Designing a minibinder against an MmcB-related protein

The target is a protein from Rhodospirillales related to the DNA repair protein MmcB, and the sequence used here may be just one domain of it. The binding site spans several strands, their neighbouring loops and a short stretch of helix.

Target sequence: MTPVCRAAARLCLLHGWAPVAEAPLPDGRRADLWVLTPAGEFLVIESKSGLRDFQTDRKWPEYRAWCDRLYFAVDLDFPPEALPTDVGLIVADGPEAALVREAPHHPLAPARRKSLLARYALLAGRRLALAQDPEAALALMGALRVE

Starting minibinder, 94 residues: MSKKEKLDVEYPFSNVSDFLSKFNKEIIEKLKELVKDDSISDFEFLDKLLEILPEDSALKKYVKFIHREGNEIKVRIFRKLFKKQIERNEKKSQ

Structure prediction before any mutation:
Amino acid sequence: MTPVCRAAARLCLLHGWAPVAEAPLPDGRRADLWVLTPAGEFLVIESKSGLRDFQTDRKWPEYRAWCDRLYFAVDLDFPPEALPTDVGLIVADGPEAALVREAPHHPLAPARRKSLLARYALLAGRRLALAQDPEAALALMGALRVE
Amino acid sequence: MSKKEKLDVEYPFSNVSDFLSKFNKEIIEKLKELVKDDSISDFEFLDKLLEILPEDSALKKYVKFIHREGNEIKVRIFRKLFKKQIERNEKKSQ
């Protein structure tokens, strides 16, 4: 996890949000952070390392299918005026970050929300179980090895 | 139920240079001097910024909000971003 992404995840925790890093989404993409809020909203937070990283990513709008709000996370050296105004903005200063601009709301359809809640719960629950039991994590990693 | 009295309509970071074009020269020069002052705390910076900004400016509304919120990390980041945007605007103005 990059420093900007780590700072954004810490910001999520301070807001009472539950971030999952490198989250596999139903379309096969991986979100840098896929976030569930106490209100039942989903956020996607995508870090951008520089202007060229943003300019070459033509698929970032596709993340809107999997969240109610979409944010970019950048460091202090990124020129924020180069980012779209219809995306929220998180800015990192080393290990800490602030929410600088709120994201527009593009609500998930009810059926998709229900499906994503189940997906998120399974993903988060499995990762928590493995983090709490390193012996199980080692055994599972061994079971997945190709002989 | 003062529910959604949020400052999200006033997000100056994406539009600071355009926003600055609406201020007169006297205000711009005061802002340039303020961002160069490294001797003051981040909250002192906000106090001085509020003194400079016109009462009806969108930026002043945002600064009042983050000042009242009291989030030290956000104030520090705002100050650094504001300084960088003023410096970029100076270089473009040449």
């Amino acid at each position: 996890m990059t420093p900007v992404c780590r700072a954004a995840a810490r910001l999520c925790l301070l807001h009472g949000w539950a971030p999952v890093a490198e989250a596999p989404l139903p379309d096969g993409r991986r979100a840098d952070l896929w976030v569930l809020t106490p209100a039942g909203e989903f956020l996607v937070i995508e870090s951008k390392s520089g202007l060229r990283d943003f300019q070459t990513d033509r698929k970032w709008p596709e993340y809107r299918a999997w969240c109610d709000r979409l944010y970019f996370a950048v460091d202090l050296d990124f020129p924020p005026e180069a980012l779209p105004t219809d995306v929220g903005l998180i800015v990192a200063d080393g290990p800490e970050a602030a929410l600088v601009r709120e994201a527009p709301h593009h609500p998930l359809a009810p059926a998709r929300r229900k499906s994503l809640l189940a997906r998120y719960a399974l993903l988060a629950g499995r990762r928590l179980a493995l983090a709490q039991d390193p012996e199980a994590a080692l055994a599972l990693m061994g079971a997945l090895r190709v002989e | 139920m003062s529910k959604k009295e949020k400052l999200d309509v006033e997000y100056p970071f994406s539009n600071v240079s355009d926003f600055l074009s609406k201020f007169n020269k006297e205000i711009i020069e005061k802002l340039k001097e303020l961002v160069k002052d490294d001797s003051i705390s981040d909250f002192e910076f906000l106090d001085k910024l509020l003194e400079i900004l016109p009462e009806d400016s969108a930026l002043k509304k945002y600064v009042k909000f983050i000042h009242r919120e009291g989030n030290e990390i956000k104030v520090r980041i705002f100050r650094k971003l504001f300084k960088k945007q003023i410096e970029r605007n100076e270089k473009k103005s040449q």

All structures and binding effects described here are computed, and none has been tested by experiment. Mutations are always in the binder, and each mutant is built from and compared with the template, the best design so far.

1. How is the thermodynamic favourability of binding affected by Y11L/R76Q? Result: It is predicted to go down. In a binder loop, Y11 rests against target V100 and R101, whereas the smaller leucine reaches only R101. In helix 5, R76 trades salt bridges with target D93 and E96 for a hydrogen bond to D93. Either loss could matter.

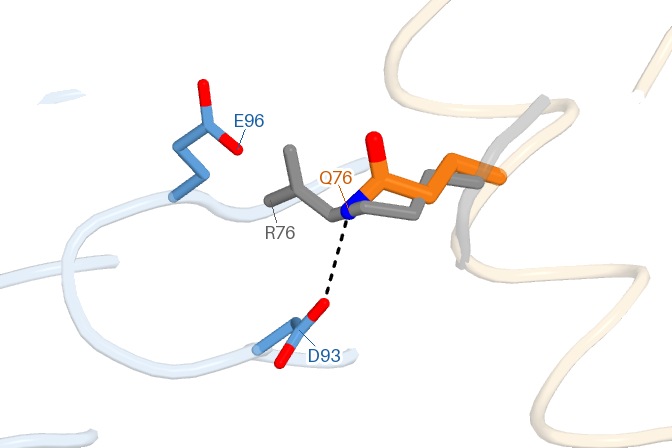
R76Q near target D93 and E96, with the old side chain in gray, the new one in orange and target residues in blue. Only one of the repeated predictions is pictured each time, with dashes for its possible hydrogen bonds; some don't hold up in repeat predictions, and the text doesn't count them.

2. Is the effect of I77M/Q85Y on affinity enhancing, neutral or detrimental? Result: Detrimental, by prediction. In helix 5, M77 keeps isoleucine's contacts with target V91, D93, A97 and A98 and adds L76 and A92, while Y85 leans on target E81 where glutamine makes a hydrogen bond. Target D93 also loses its salt bridge with binder R76 and its close packing with binder K80. These losses may outweigh methionine's wider reach.

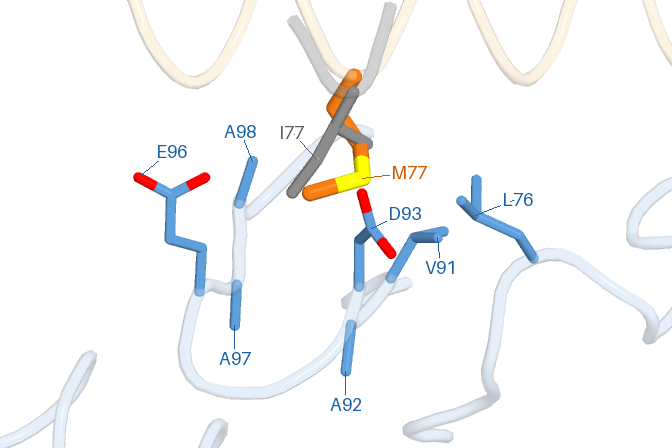
I77M among target L76, V91, A92, D93, A97 and A98.

3. Where does K74E/L81F stand relative to the template in binding the target? Result: Behind it, in the model. In helix 5, E74 stays against target A98 but lacks lysine's hydrogen bond to the backbone of target L99. Further along, F81 adds target P80 to leucine's partners, L76 and V91. The lost bond, the reversed charge or the ring's bulk could be responsible.

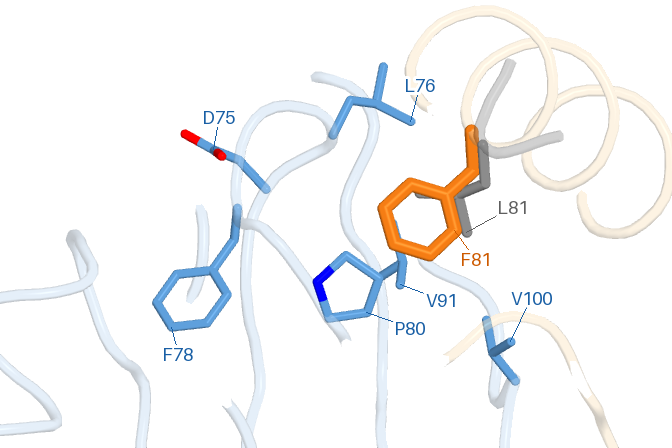
L81F beside target L76, F78, P80 and V91.

4. After Y11W/L81D, does the binder hold the target more or less tightly? Result: Far less tightly, the prediction suggests. Loop residue W11 touches target V100 but no longer R101. D81 loses leucine's contacts with target L76 and V91, the binder shifts, and its K84 slips off target L76. A carboxylate probably suits this nonpolar patch poorly, though the tryptophan may share the blame.

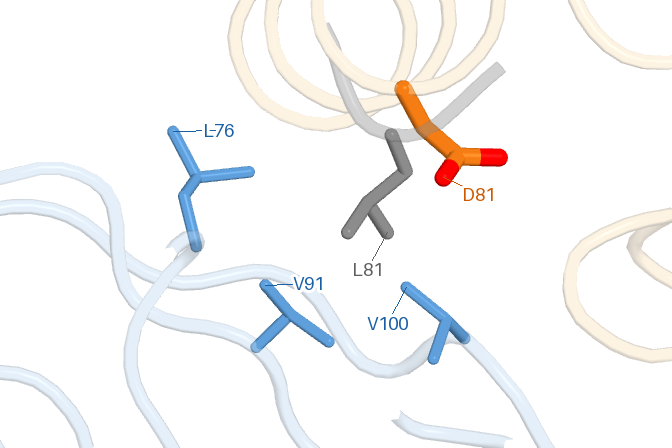
L81D with target L76, V91 and V100.

5. How does F13R/R76M look for binding? Result: Poor; predicted binding deteriorates. In the binder loop, F13 lies against target P80 and V100, while arginine only grazes T85. Uncharged M76 brushes target D93 and E96 without forming salt bridges. Nonpolar contact and charge pairing are lost together, so their costs cannot be separated.

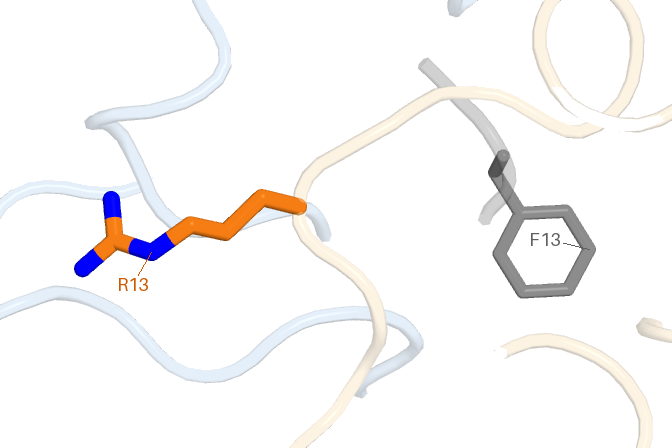
F13R, with the old binder superimposed on the new pose.

6. How is the thermodynamic favourability of binding affected by R76Q/L81M? Result: It is predicted to be essentially unaffected. Q76 again replaces the salt bridges with a hydrogen bond to target D93. M81 leaves target L76, keeps V91 and reaches P80 and V100. Either both mutations are tolerated or the flexible methionine offsets a loss at position 76. The starting design remains the template.

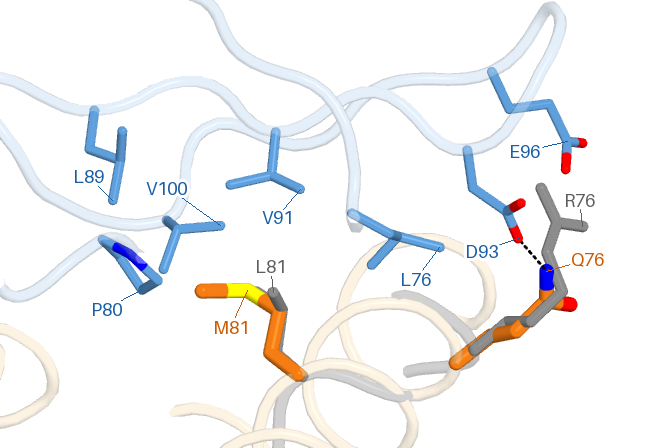
R76Q and L81M with target L76, P80, V91, D93, E96 and V100.

7. Is the effect of Y11F/H67R on affinity enhancing, neutral or detrimental? Result: Enhancing, by prediction. F11 keeps tyrosine's contacts with target V100 and R101 and adds L89, so a ring without the hydroxyl may settle better on this nonpolar surface. Position 67, in helix 4, has no lasting target contact before or after, although an indirect contribution is possible. Both mutations enter the template.

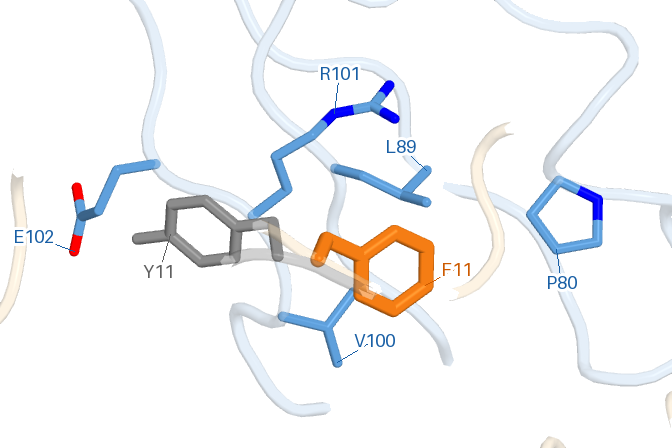
Y11F beside target P80, L89, V100 and R101.

8. Where does L7M/V75A stand relative to the template in binding the target? Result: Ahead of it, in the model. In helix 1, M7 just reaches target E102, where leucine has no stable contact. Position 75, in helix 5, stays off the interface. Elsewhere, the backbone of binder F13 gains a hydrogen bond to the backbone of target E81. A subtle repositioning may help, since the mutated residues' own contacts explain little. Both mutations are carried forward.

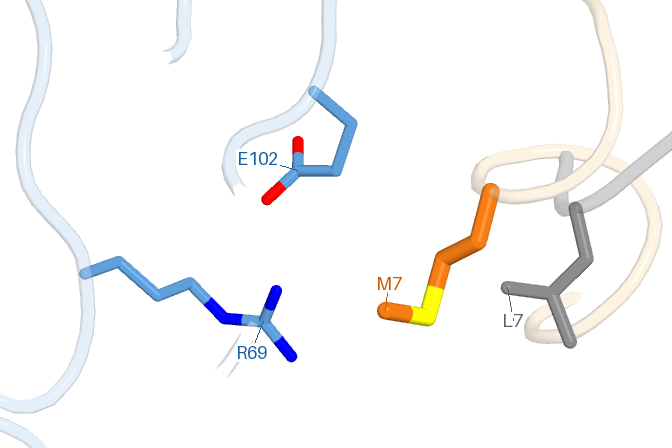
L7M near target R69 and E102.

9. After S14M/L81K, does the binder hold the target more or less tightly? Result: Far less tightly, the model suggests. Loop residue S14 gives up its hydrogen bond to target R101, and methionine merely skims E81. K81 exchanges target V91 for P80, stays against L76 and bonds to the backbone of L76 and F78, perhaps too little compensation for placing a charge in nonpolar surroundings. Binder I73 gains target A97, but several template contacts vanish: binder F11 with target P80, binder F13 with target E81, and binder Y62 with the target V100 backbone.

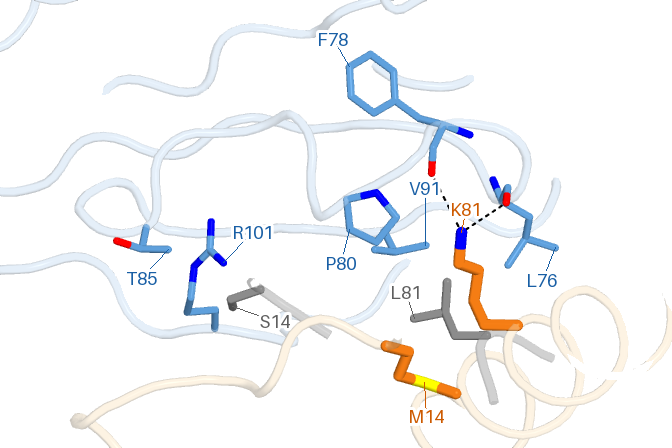
S14M and L81K with target L76, F78, P80, T85, V91 and R101.

10. How does F13R/K84I look for binding? Result: Very poor; predicted binding deteriorates sharply. R13 loses the backbone bond to target E81 and hardly meets T85. Nearby, binder F11 leaves target P80 and L89, and binder S14 releases target R101, suggesting a disturbed loop. In helix 5, I84 still touches target L76 but cannot reproduce lysine's salt bridge with D77.

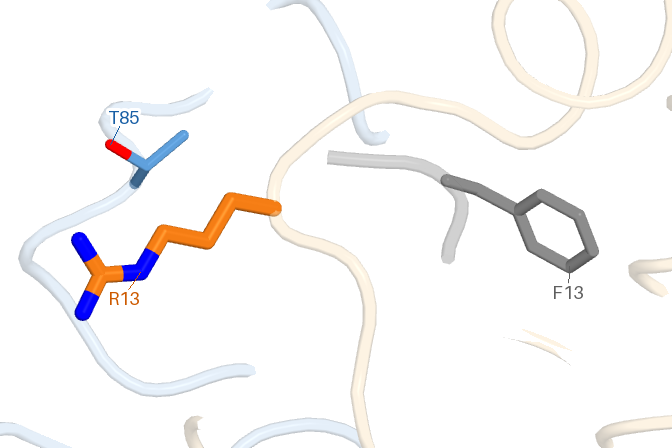
F13R near target T85, with the old binder superimposed on the new pose.

11. How is the thermodynamic favourability of binding affected by I73T/K92E? Result: It is predicted to stay about the same. In helix 5, T73 retains isoleucine's contact with target E96 and adds a hydrogen bond, which may gain little because water competes for the same groups. Position 92, later in that helix, has no persistent target contact with either side chain. The template is unchanged.

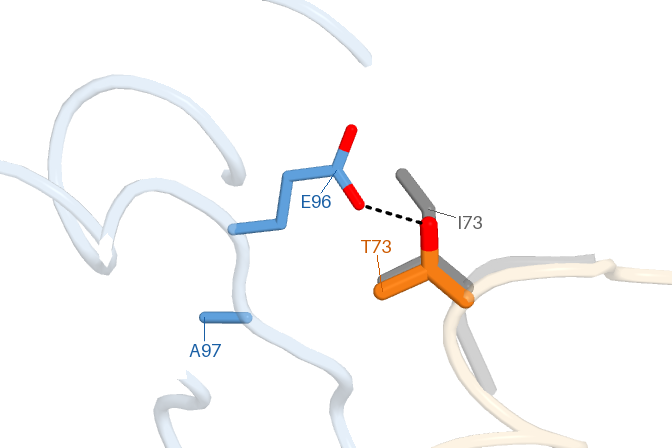
I73T beside target E96 and A97.

12. Is the effect of K74R/L81F on affinity enhancing, neutral or detrimental? Result: Strongly detrimental, by prediction. R74 preserves lysine's contact with target A98 and its bond to the L99 backbone. F81 keeps target V91 but swaps L76 for P80, while binder F11 loses target P80 and binder F13 loses its bond to target E81. The ring may crowd the loop. That would fit mutant 3, although L81F is never tested alone.

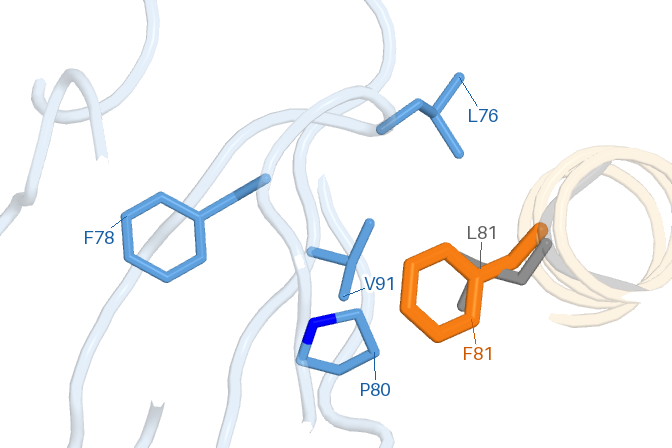
L81F among target L76, F78, P80 and V91.

13. Where does Y62H/L81V stand relative to the template in binding the target? Result: Far behind it, in the model. In helix 4, H62 loses tyrosine's hydrogen bond to the target V100 backbone, and V81 keeps target V91 but not L76. Both replacements may be too short. Binder R88 gains target P79, but binder F11 parts from target P80 and L89, and binder F13 from target E81.

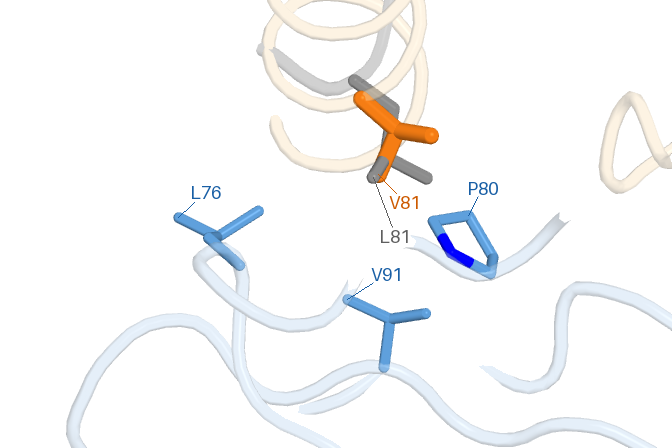
L81V with target L76, P80 and V91.

14. After L81M/R88K, does the binder hold the target more or less tightly? Result: Apparently neither; predicted binding looks unchanged. M81 keeps target V91 and trades L76 for P80, which binder F11 no longer touches. In helix 5, K88 maintains arginine's salt bridge with target E81. Both mutations conserve the original chemistry, which probably explains the tolerance. Neither is carried forward.

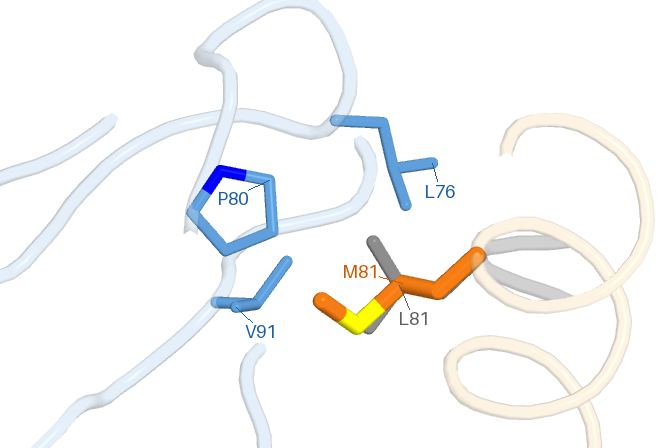
L81M beside target L76, P80 and V91.

15. How does F11D/K84H look for binding? Result: Very poor; predicted binding falls steeply. D11 forms a salt bridge with target R101 but abandons P80, L89 and V100. H84 loses lysine's hold on target L76 and D77. Binder F13 picks up target V100, while binder S14 loses its bond to target R101. The new charge pair seems unable to make up for these combined losses.

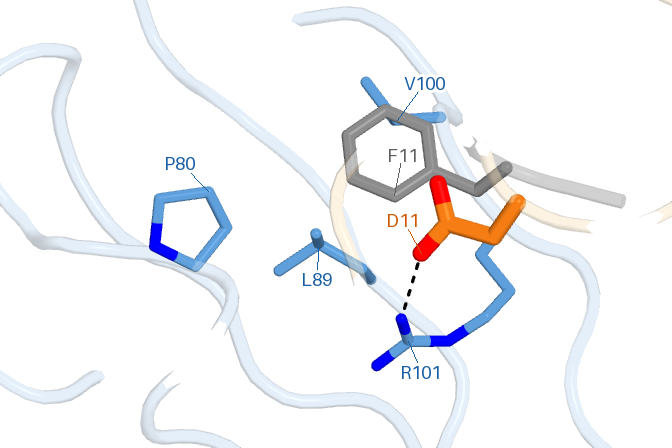
F11D with target P80, L89, V100 and R101.

The best design is mutant 8, which carries L7M/Y11F/H67R/V75A and is predicted to bind far better than the starting design.

Final sequence: MSKKEKMDVEFPFSNVSDFLSKFNKEIIEKLKELVKDDSISDFEFLDKLLEILPEDSALKKYVKFIRREGNEIKARIFRKLFKKQIERNEKKSQ

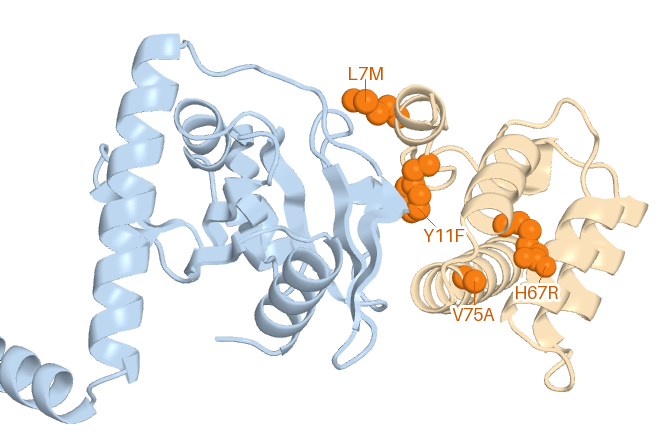
The final complex, with the target in pale blue, the binder in pale orange and side chains that differ from the start as orange spheres.

The predictions favour a binder that covers this target's nonpolar surface with a loop and helix 5. At binder position 11 they prefer phenylalanine, which meets target P80, L89, V100 and R101. Beside it, they favour keeping F13 and S14, which hydrogen-bond to target E81 and R101 respectively. In helix 5, I77 lies across the target's strands, and position 81 suits a medium-sized nonpolar side chain, leucine or methionine, against target V91. Binder M7, R67 and A75 belong to the best design, but their individual value is unresolved.

Around this core, the models favour positive side chains facing the target's acids: binder R76 with target D93 and E96, binder K80 with target D93, binder K84 with target D77, and arginine or lysine at binder position 88 with target E81. Glutamine at position 76 is tolerated alongside L81M. Binder Y62 and K74 supply hydrogen bonds to the target backbone and appear worth keeping.

Because the mutations come in pairs, what to avoid is also an inference. The predictions disfavour charge, an aromatic ring or a shorter side chain at binder position 81, leucine, tryptophan or aspartate at 11, arginine at 13, and loss of the positive charge at 84.